An asparagine in a loop of Hsp15, a bacterial ribosome-associated heat shock protein, sat at one edge of the site covered by our starting nanobody. From there the site ran across several strands to an aspartate in a helix. Every structure and outcome here was computed rather than measured.

Target: MSSGNNSRIDKFLWSVRLFKTRALAAEACRAGRVKMNNLVLKASHEVKIGEVYIIAVDHIHRQVQVKALPAGRIGAQLVEQYIVDLTPADEYSRMSAIRQSGFESRDRGAGRPTKRDRRDIERLKQHIG

Starting nanobody: QVQLVESGGGSVQAGGSLRLSCAASGKISSIVLMGWFRQAPGKEREGVAALYPRAGLTYYADSVKGRFTVSLDNAKNTVYLQMNSLKPEDTALYYCAAAREGTNNPLNPDDMDYWGQGTQVTVSA

Predicted complex (target, then binder):
Amino acid sequence: MSSGNNSRIDKFLWSVRLFKTRALAAEACRAGRVKMNNLVLKASHEVKIGEVYIIAVDHIHRQVQVKALPAGRIGAQLVEQYIVDLTPADEYSRMSAIRQSGFESRDRGAGRPTKRDRRDIERLKQHIG
Amino acid sequence: QVQLVESGGGSVQAGGSLRLSCAASGKISSIVLMGWFRQAPGKEREGVAALYPRAGLTYYADSVKGRFTVSLDNAKNTVYLQMNSLKPEDTALYYCAAAREGTNNPLNPDDMDYWGQGTQVTVSA
Repeated sequence: MSSGNNSRIDKFLWSVRLFKTRALAAEACRAGRVKMNNLVLKASHEVKIGEVYIIAVDHIHRQVQVKALPAGRIGAQLVEQYIVDLTPADEYSRMSAIRQSGFESRDRGAGRPTKRDRRDIERLKQHIG
Repeated sequence: QVQLVESGGGSVQAGGSLRLSCAASGKISSIVLMGWFRQAPGKEREGVAALYPRAGLTYYADSVKGRFTVSLDNAKNTVYLQMNSLKPEDTALYYCAAAREGTNNPLNPDDMDYWGQGTQVTVSA
């Protein structure tokens, strides 16, 4: 019988690649950025198939339904076997607009040095999210 | 900022069929969940059928499974409810609703953000 740690939401969110690290997923839970049915979830919340989560991450609100429980961090190509993406198109359009208006859209690389102002990009993401 | 307009209601004899339509307009790109709800006189509003348009997932109340079908026409931003084998118990004011957030129970009216004005369905014995 697997331990209860395998079903924790912080591990689950990391496993399905919504967060780069488990520590970031746990921090998001503590910050009130992970919700189910309008209730903030603790990092220790036991994940069940069929539950729908709203997650503030990457400056947008992602929405996912649990399809299956992974054993650990899964490859990006396999994520669709574990979650159904319910996120409205509007959220993804907002993220695309940020990228289009950001440093990357102005930096064509035509004779100019790469101007990576990652501090400005990160601050913009924080203001939106 | 989302407007929902129902149509297709009317009177029909038991065993008959009707197709309800719900045309959505406004900021529809923010919608995650759409559904059909109904309210009979003296009763609480109840969920009938729901659909997550992007994922194509559908849900039905037990009382309508096998008789009702919810579908989407993306080109027209219109959700349909095909109602077959209608019973007098299906008599109600039918509402289209939409939500910006998904939920564990997509047939719960309390989770909906936008509502249409309703269309009457009357099924005579």

Numbering is sequential along each chain, with no antibody scheme applied, and mutations always refer to the nanobody. The starting design served as the first lead.

We began in CDR3 with G102D and T103N. The G102 backbone had hydrogen-bonded to the target's Q63, and T103 to that loop asparagine, N37. Swapped into the current lead, the pair was predicted to impair binding severely. No reliable pose emerged; perhaps there was no room for a side chain at 102.

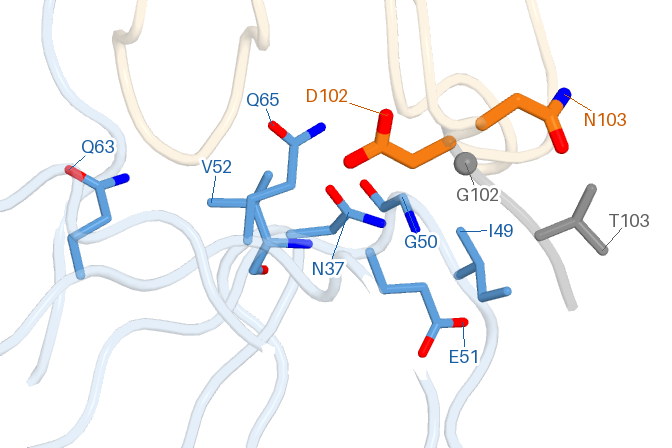
G102D and T103N near the target's N37 and Q63, with old side chains gray, new ones orange and target residues blue. Each close-up shows one of several predicted models, with close polar atoms joined by dashes; the discussion ignores those that don't recur across predictions.

The next mutant combined S29T in CDR1 with R54K, A55T and L57D in CDR2. On the target, S29 had hydrogen-bonded to D90 through the backbone, R54 had salt-bridged D85, bonded to the T87 backbone and leaned on Y92, and A55 and L57 had grazed V84 and L86. This mutant performed far worse in prediction. It had no dependable placement, though aspartate beside that hydrophobic pair was a plausible liability.

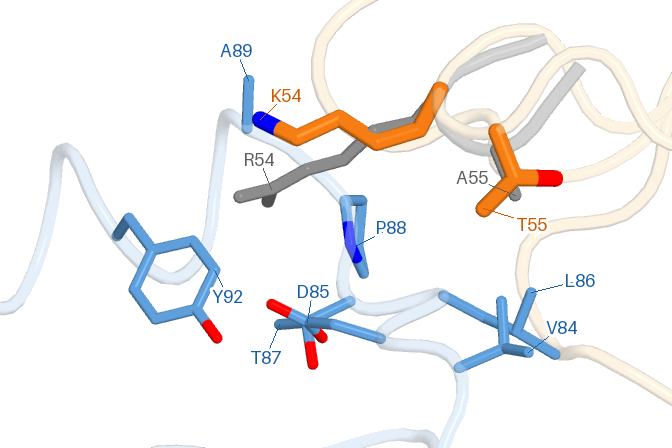
R54K and A55T, laid onto the earlier pose, near target residues D85, L86 and T87.

S29G, Y59K, G102S and N104L spanned the site. Besides the contacts of S29 and G102, they involved the hydrogen bond from Y59 to the target's Q65, and N104, which lay against the target's M36, N37 and E51 and bonded to N37 and the V52 backbone. The result was a large loss in predicted affinity. The complex was too uncertain to assign blame.

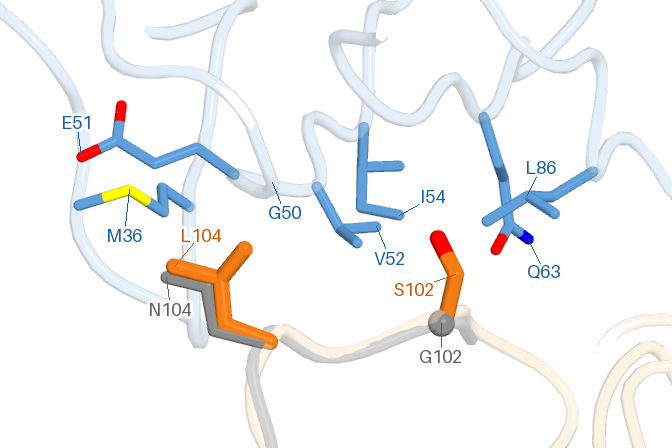
N104L and G102S, laid onto the earlier pose, near target residues M36, V52 and Q63.

R54P, R100K, T103S and N104L altered residues that had bonded to the target's D85, Q63, N37 and V52, respectively. This nanobody was a much weaker predicted hit than the current lead. It found no convincing pose; proline may have distorted CDR2, and leucine could not have kept a side-chain bond to the V52 backbone.

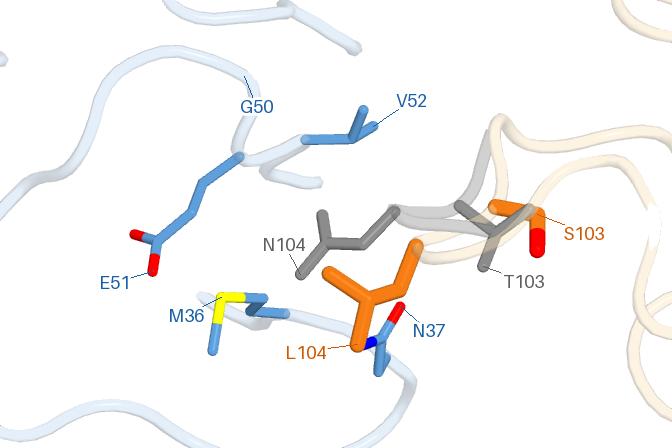
N104L and T103S, laid onto the earlier pose, near target residues M36, N37 and V52.

E101Y and N105D changed CDR3 residues with little contact: E101 had only brushed the target's I54 and Q63, and N105 had touched nothing consistently. The modelled grip was tighter than before, and this mutant became the current lead. Y101 packed against both target residues while D105 stayed free, so the likelier cause was an aromatic ring covering a hydrophobic strand residue that glutamate had suited poorly.

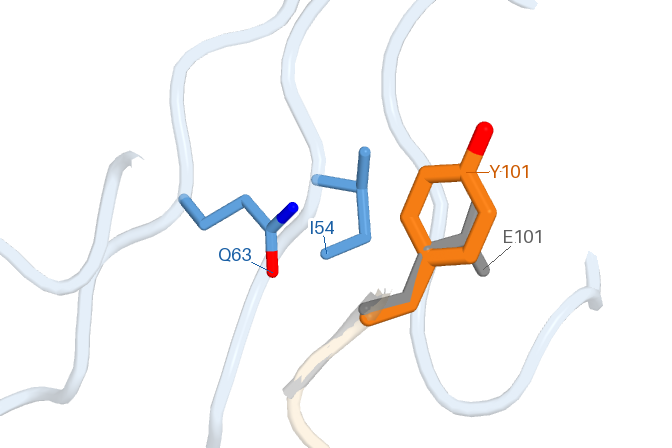
E101Y beside the target's I54 and Q63.

R54K and T103S were conservative mutations at the bonds to the target's D85 and T87 and to its N37. Together they left predicted binding about the same, and were not kept. Lysine preserved both of the arginine's bonds, while serine merely skimmed N37, suggesting that the threonine's hydrogen bond had been worth little.

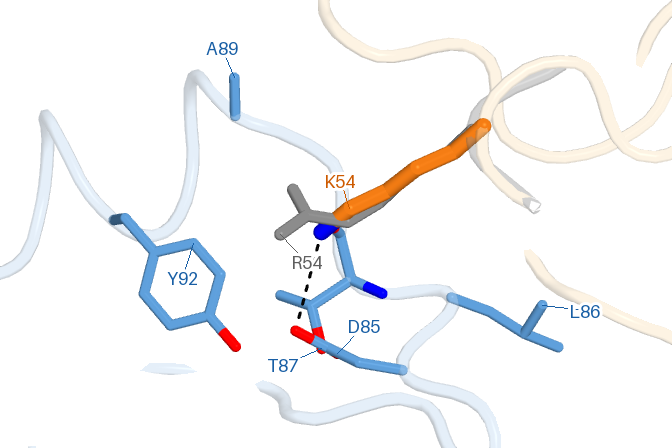
R54K beside the target's D85 and T87.

L57Q and Y59Q put glutamines in CDR2, where L57 had grazed the target's Q65 and V84 and Y59 had bonded to Q65. The mutant was predicted to perform worse than the current lead. Q57 picked up a bond to Q65, but Q59 lost steady contact; a flexible amide was apparently a poor substitute for the rigidly held tyrosine hydroxyl.

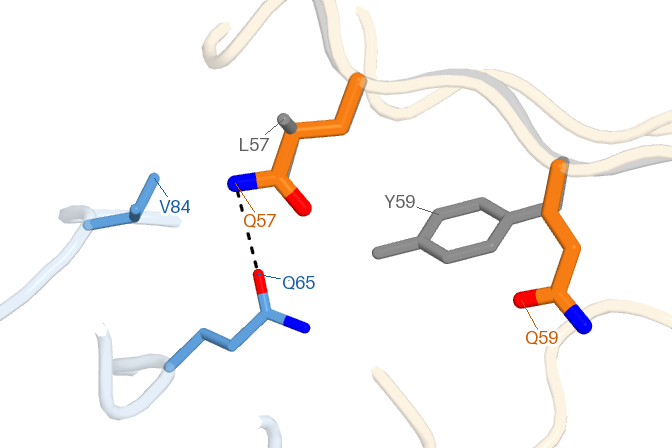
L57Q and Y59Q near the target's Q65 and V84.

R54L and A55M replaced the arginine bonded to the target's D85 and T87 and the alanine just reaching its V84 and L86. Computed affinity fell steeply. With no trustworthy pose, I could only suspect lost polar bonds, crowding at 55, or both.

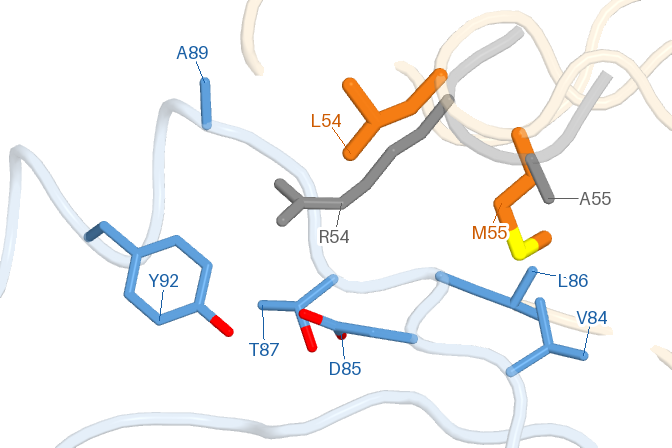
R54L and A55M, laid onto the earlier pose, near target residues V84, D85 and L86.

Next came S30R and Y52I. S30 had lain lightly against the target's P88 and D90, and Y52 had rested on its L86. This was a weaker hit in the predictions. R30 gained a salt bridge to D90 and I52 still met L86, but the nanobody's R54 and Y59 lost their bonds, so CDR2 had probably been unseated.

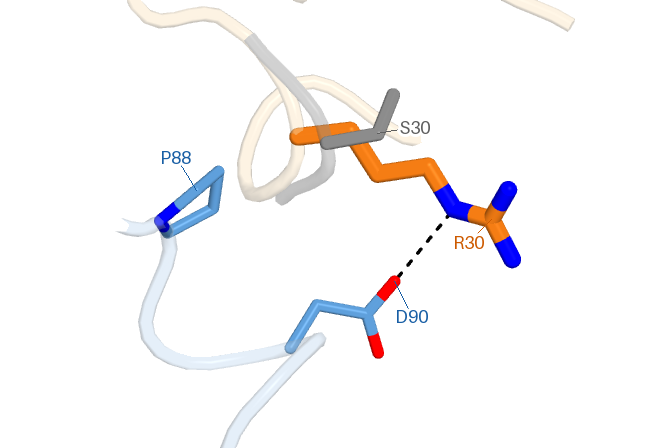
S30R near the target's P88 and D90.

S29P and A55L changed a serine packed against the target's D90 and the alanine beside its V84 and L86. The predicted grip was much looser. Proline still touched D90 and leucine packed on both hydrophobic residues, yet the nanobody's R54 lost its salt bridge and N104 its packing on the target's N37. The added bulk may have pushed other contacts apart.

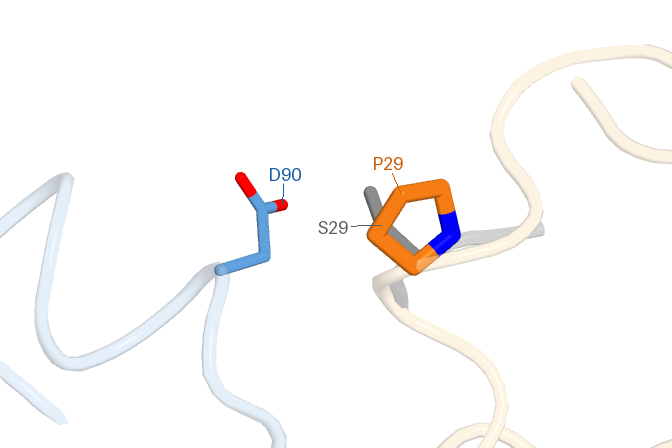
S29P beside the target's D90.

S29F, V32I, Y101H and N104R altered residues that had packed, in order, on the target's D90, Q63 and P88, I54 and Q63, and M36 and N37. The set sharply impaired modelled binding. No credible pose remained to explain it, although three of the mutations added bulk where the chains already met.

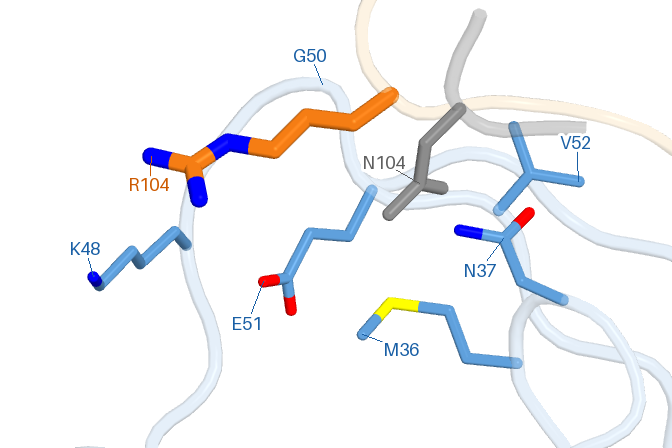
N104R near the target's M36, N37, E51 and V52.

Y101F and N104A trimmed polar groups from the tyrosine on the target's I54 and Q63 and the asparagine bonded to its N37 and V52. The mutant fared worse in prediction. F101 kept I54 but not Q63, and A104 made only glancing contact without either hydrogen bond, which suggested that those polar groups had helped seat CDR3.

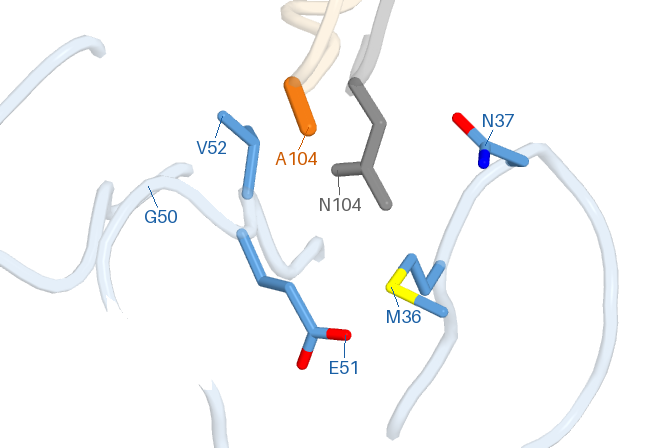
N104A near the target's M36, N37 and V52.

S29Y, Y52F, R54F and R100I touched all three CDRs, at contacts with the target's D90, L86, D85 and Q63, respectively. Predicted affinity dropped heavily. The nanobody could not be placed with confidence, leaving the cause unresolved.

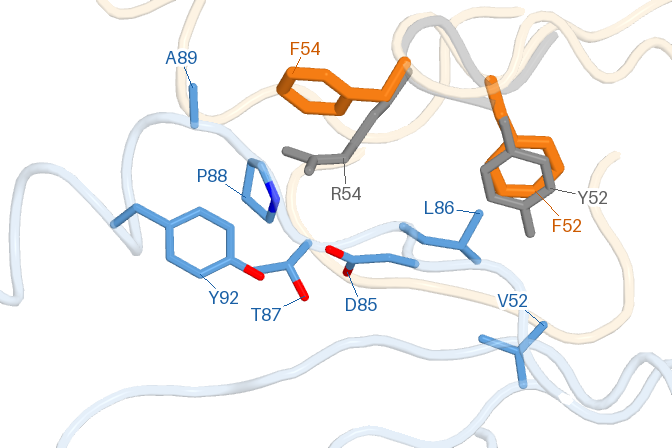
R54F and Y52F, laid onto the earlier pose, near target residues D85, L86 and Y92.

R54T and T103Y replaced the arginine bonded to the target's D85 and T87 and the threonine bonded to its N37. This was a stronger predicted hit, and it became the current lead. Those bonds gave way to packing, T54 on the target's L86 and Y103 on N37. The salt bridge was evidently dispensable here, and a ring lying against the amide may have helped, though neither mutation was tested alone.

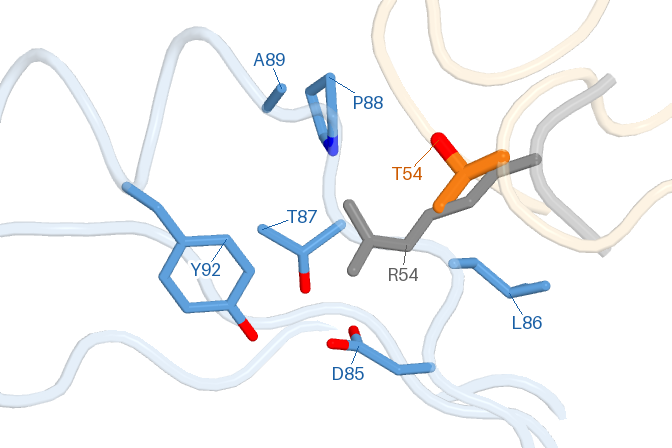
R54T near the target's D85, L86 and T87.

The following mutant carried S30T, G56D, N104S and D111Y. S30 had grazed the target's P88, G56 and D111 had no steady contact, and N104 had held the target's M36, N37, E51 and V52. The computed grip tightened, making this the current lead. Serine kept the bonds to N37 and V52, and Y111 added packing on N37, plausibly the source of the gain. T30 touched only lightly and D56 stayed free, while S29 and T54 lost their packing on the target's D90 and L86.

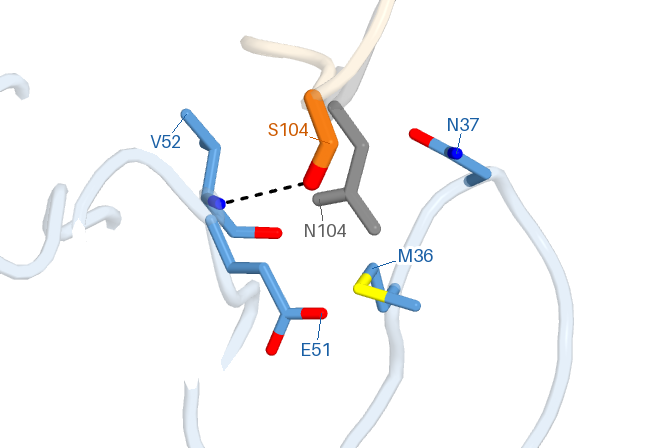
N104S near the target's M36, N37 and V52, with the old binder laid onto the new pose.

K27F, A55S, Y101S and Y103H involved a lysine without steady contact, the alanine near the target's V84 and L86, and the tyrosines on its I54 and on N37 and N38. They were predicted to weaken binding greatly. The pose shifted and S101 and H103 hardly reached the target, while contacts at 27 and 55 were unchanged, pointing to the lost tyrosines.

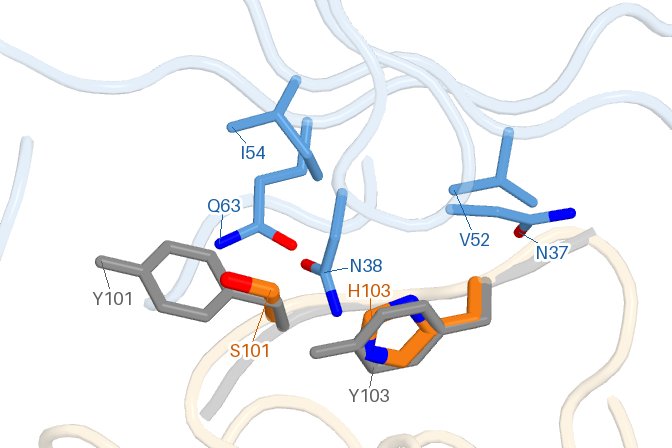
Y103H and Y101S near the target's N37, N38 and I54.

S29R, Y59M, Y101V and Y103Q replaced a serine skimming the target's P88 and D90 and the tyrosines on its Q65, I54 and asparagine loop. Modelled performance was far worse. In a shifted pose, R29 bonded to the target's S93 and V101 kept I54, but M59 lost contact, Q103 only brushed the loop and Y111 left N37. The tyrosines had probably been fixing the orientation.

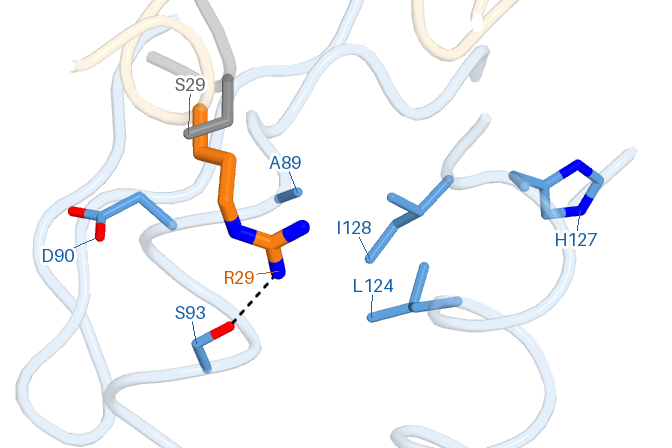
S29R near the target's D90 and S93.

T30A and Y59I changed a light contact with the target's P88 and D90 and the hydrogen bond to its Q65. Predicted affinity suffered a large loss. There was no reliable pose, but isoleucine could not have made that bond, making it the likelier culprit.

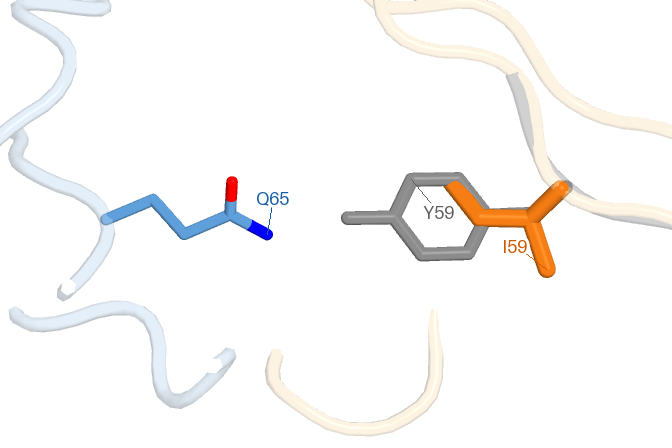
Y59I, laid onto the earlier pose, beside the target's Q65.

The best design therefore carried S30T, R54T, G56D, E101Y, T103Y, N104S, N105D and D111Y. It had a confidently modelled interface and was predicted to bind far better than the start.

Final nanobody: QVQLVESGGGSVQAGGSLRLSCAASGKISTIVLMGWFRQAPGKEREGVAALYPTADLTYYADSVKGRFTVSLDNAKNTVYLQMNSLKPEDTALYYCAAARYGYSDPLNPDYMDYWGQGTQVTVSA

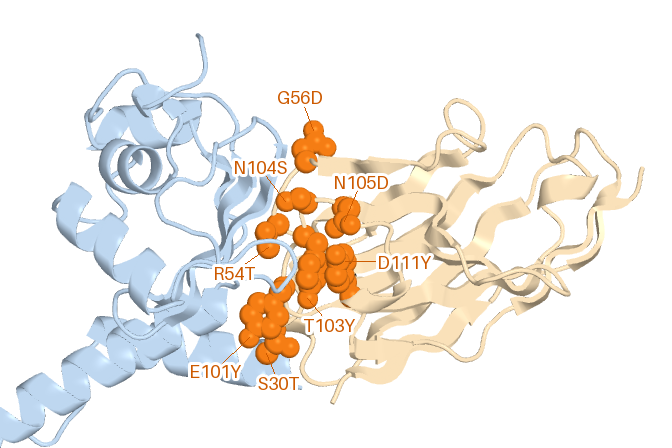
The final complex, target pale blue and nanobody pale orange, with side chains that differ from the start as orange spheres.

The predictions favored a CDR3 gathered around the target's N37, with tyrosines at 103 and 111 packing against it and D105 hydrogen-bonding to it. They favored a small polar residue at 104, touching the target's M36 and bonding to N37 and the V52 backbone, and tyrosine at 101 over its I54. The backbones of nanobody R100 and G102 held the target's Q63, and Y59 bonded to its Q65. Nanobody V32, Y52 and L57 supplied hydrophobic cover for the target's P88, L86 and V84, respectively. Salt bridges mattered less: the one to D85 could go, and one to D90 came with a predicted loss.

The mutations to avoid, on these predictions, were replacements of Y59, Y101 or G102, leucine, arginine or alanine at 104, and bulk at 29 or 55. Each was seen only alongside other mutations, so those warnings remained inferences.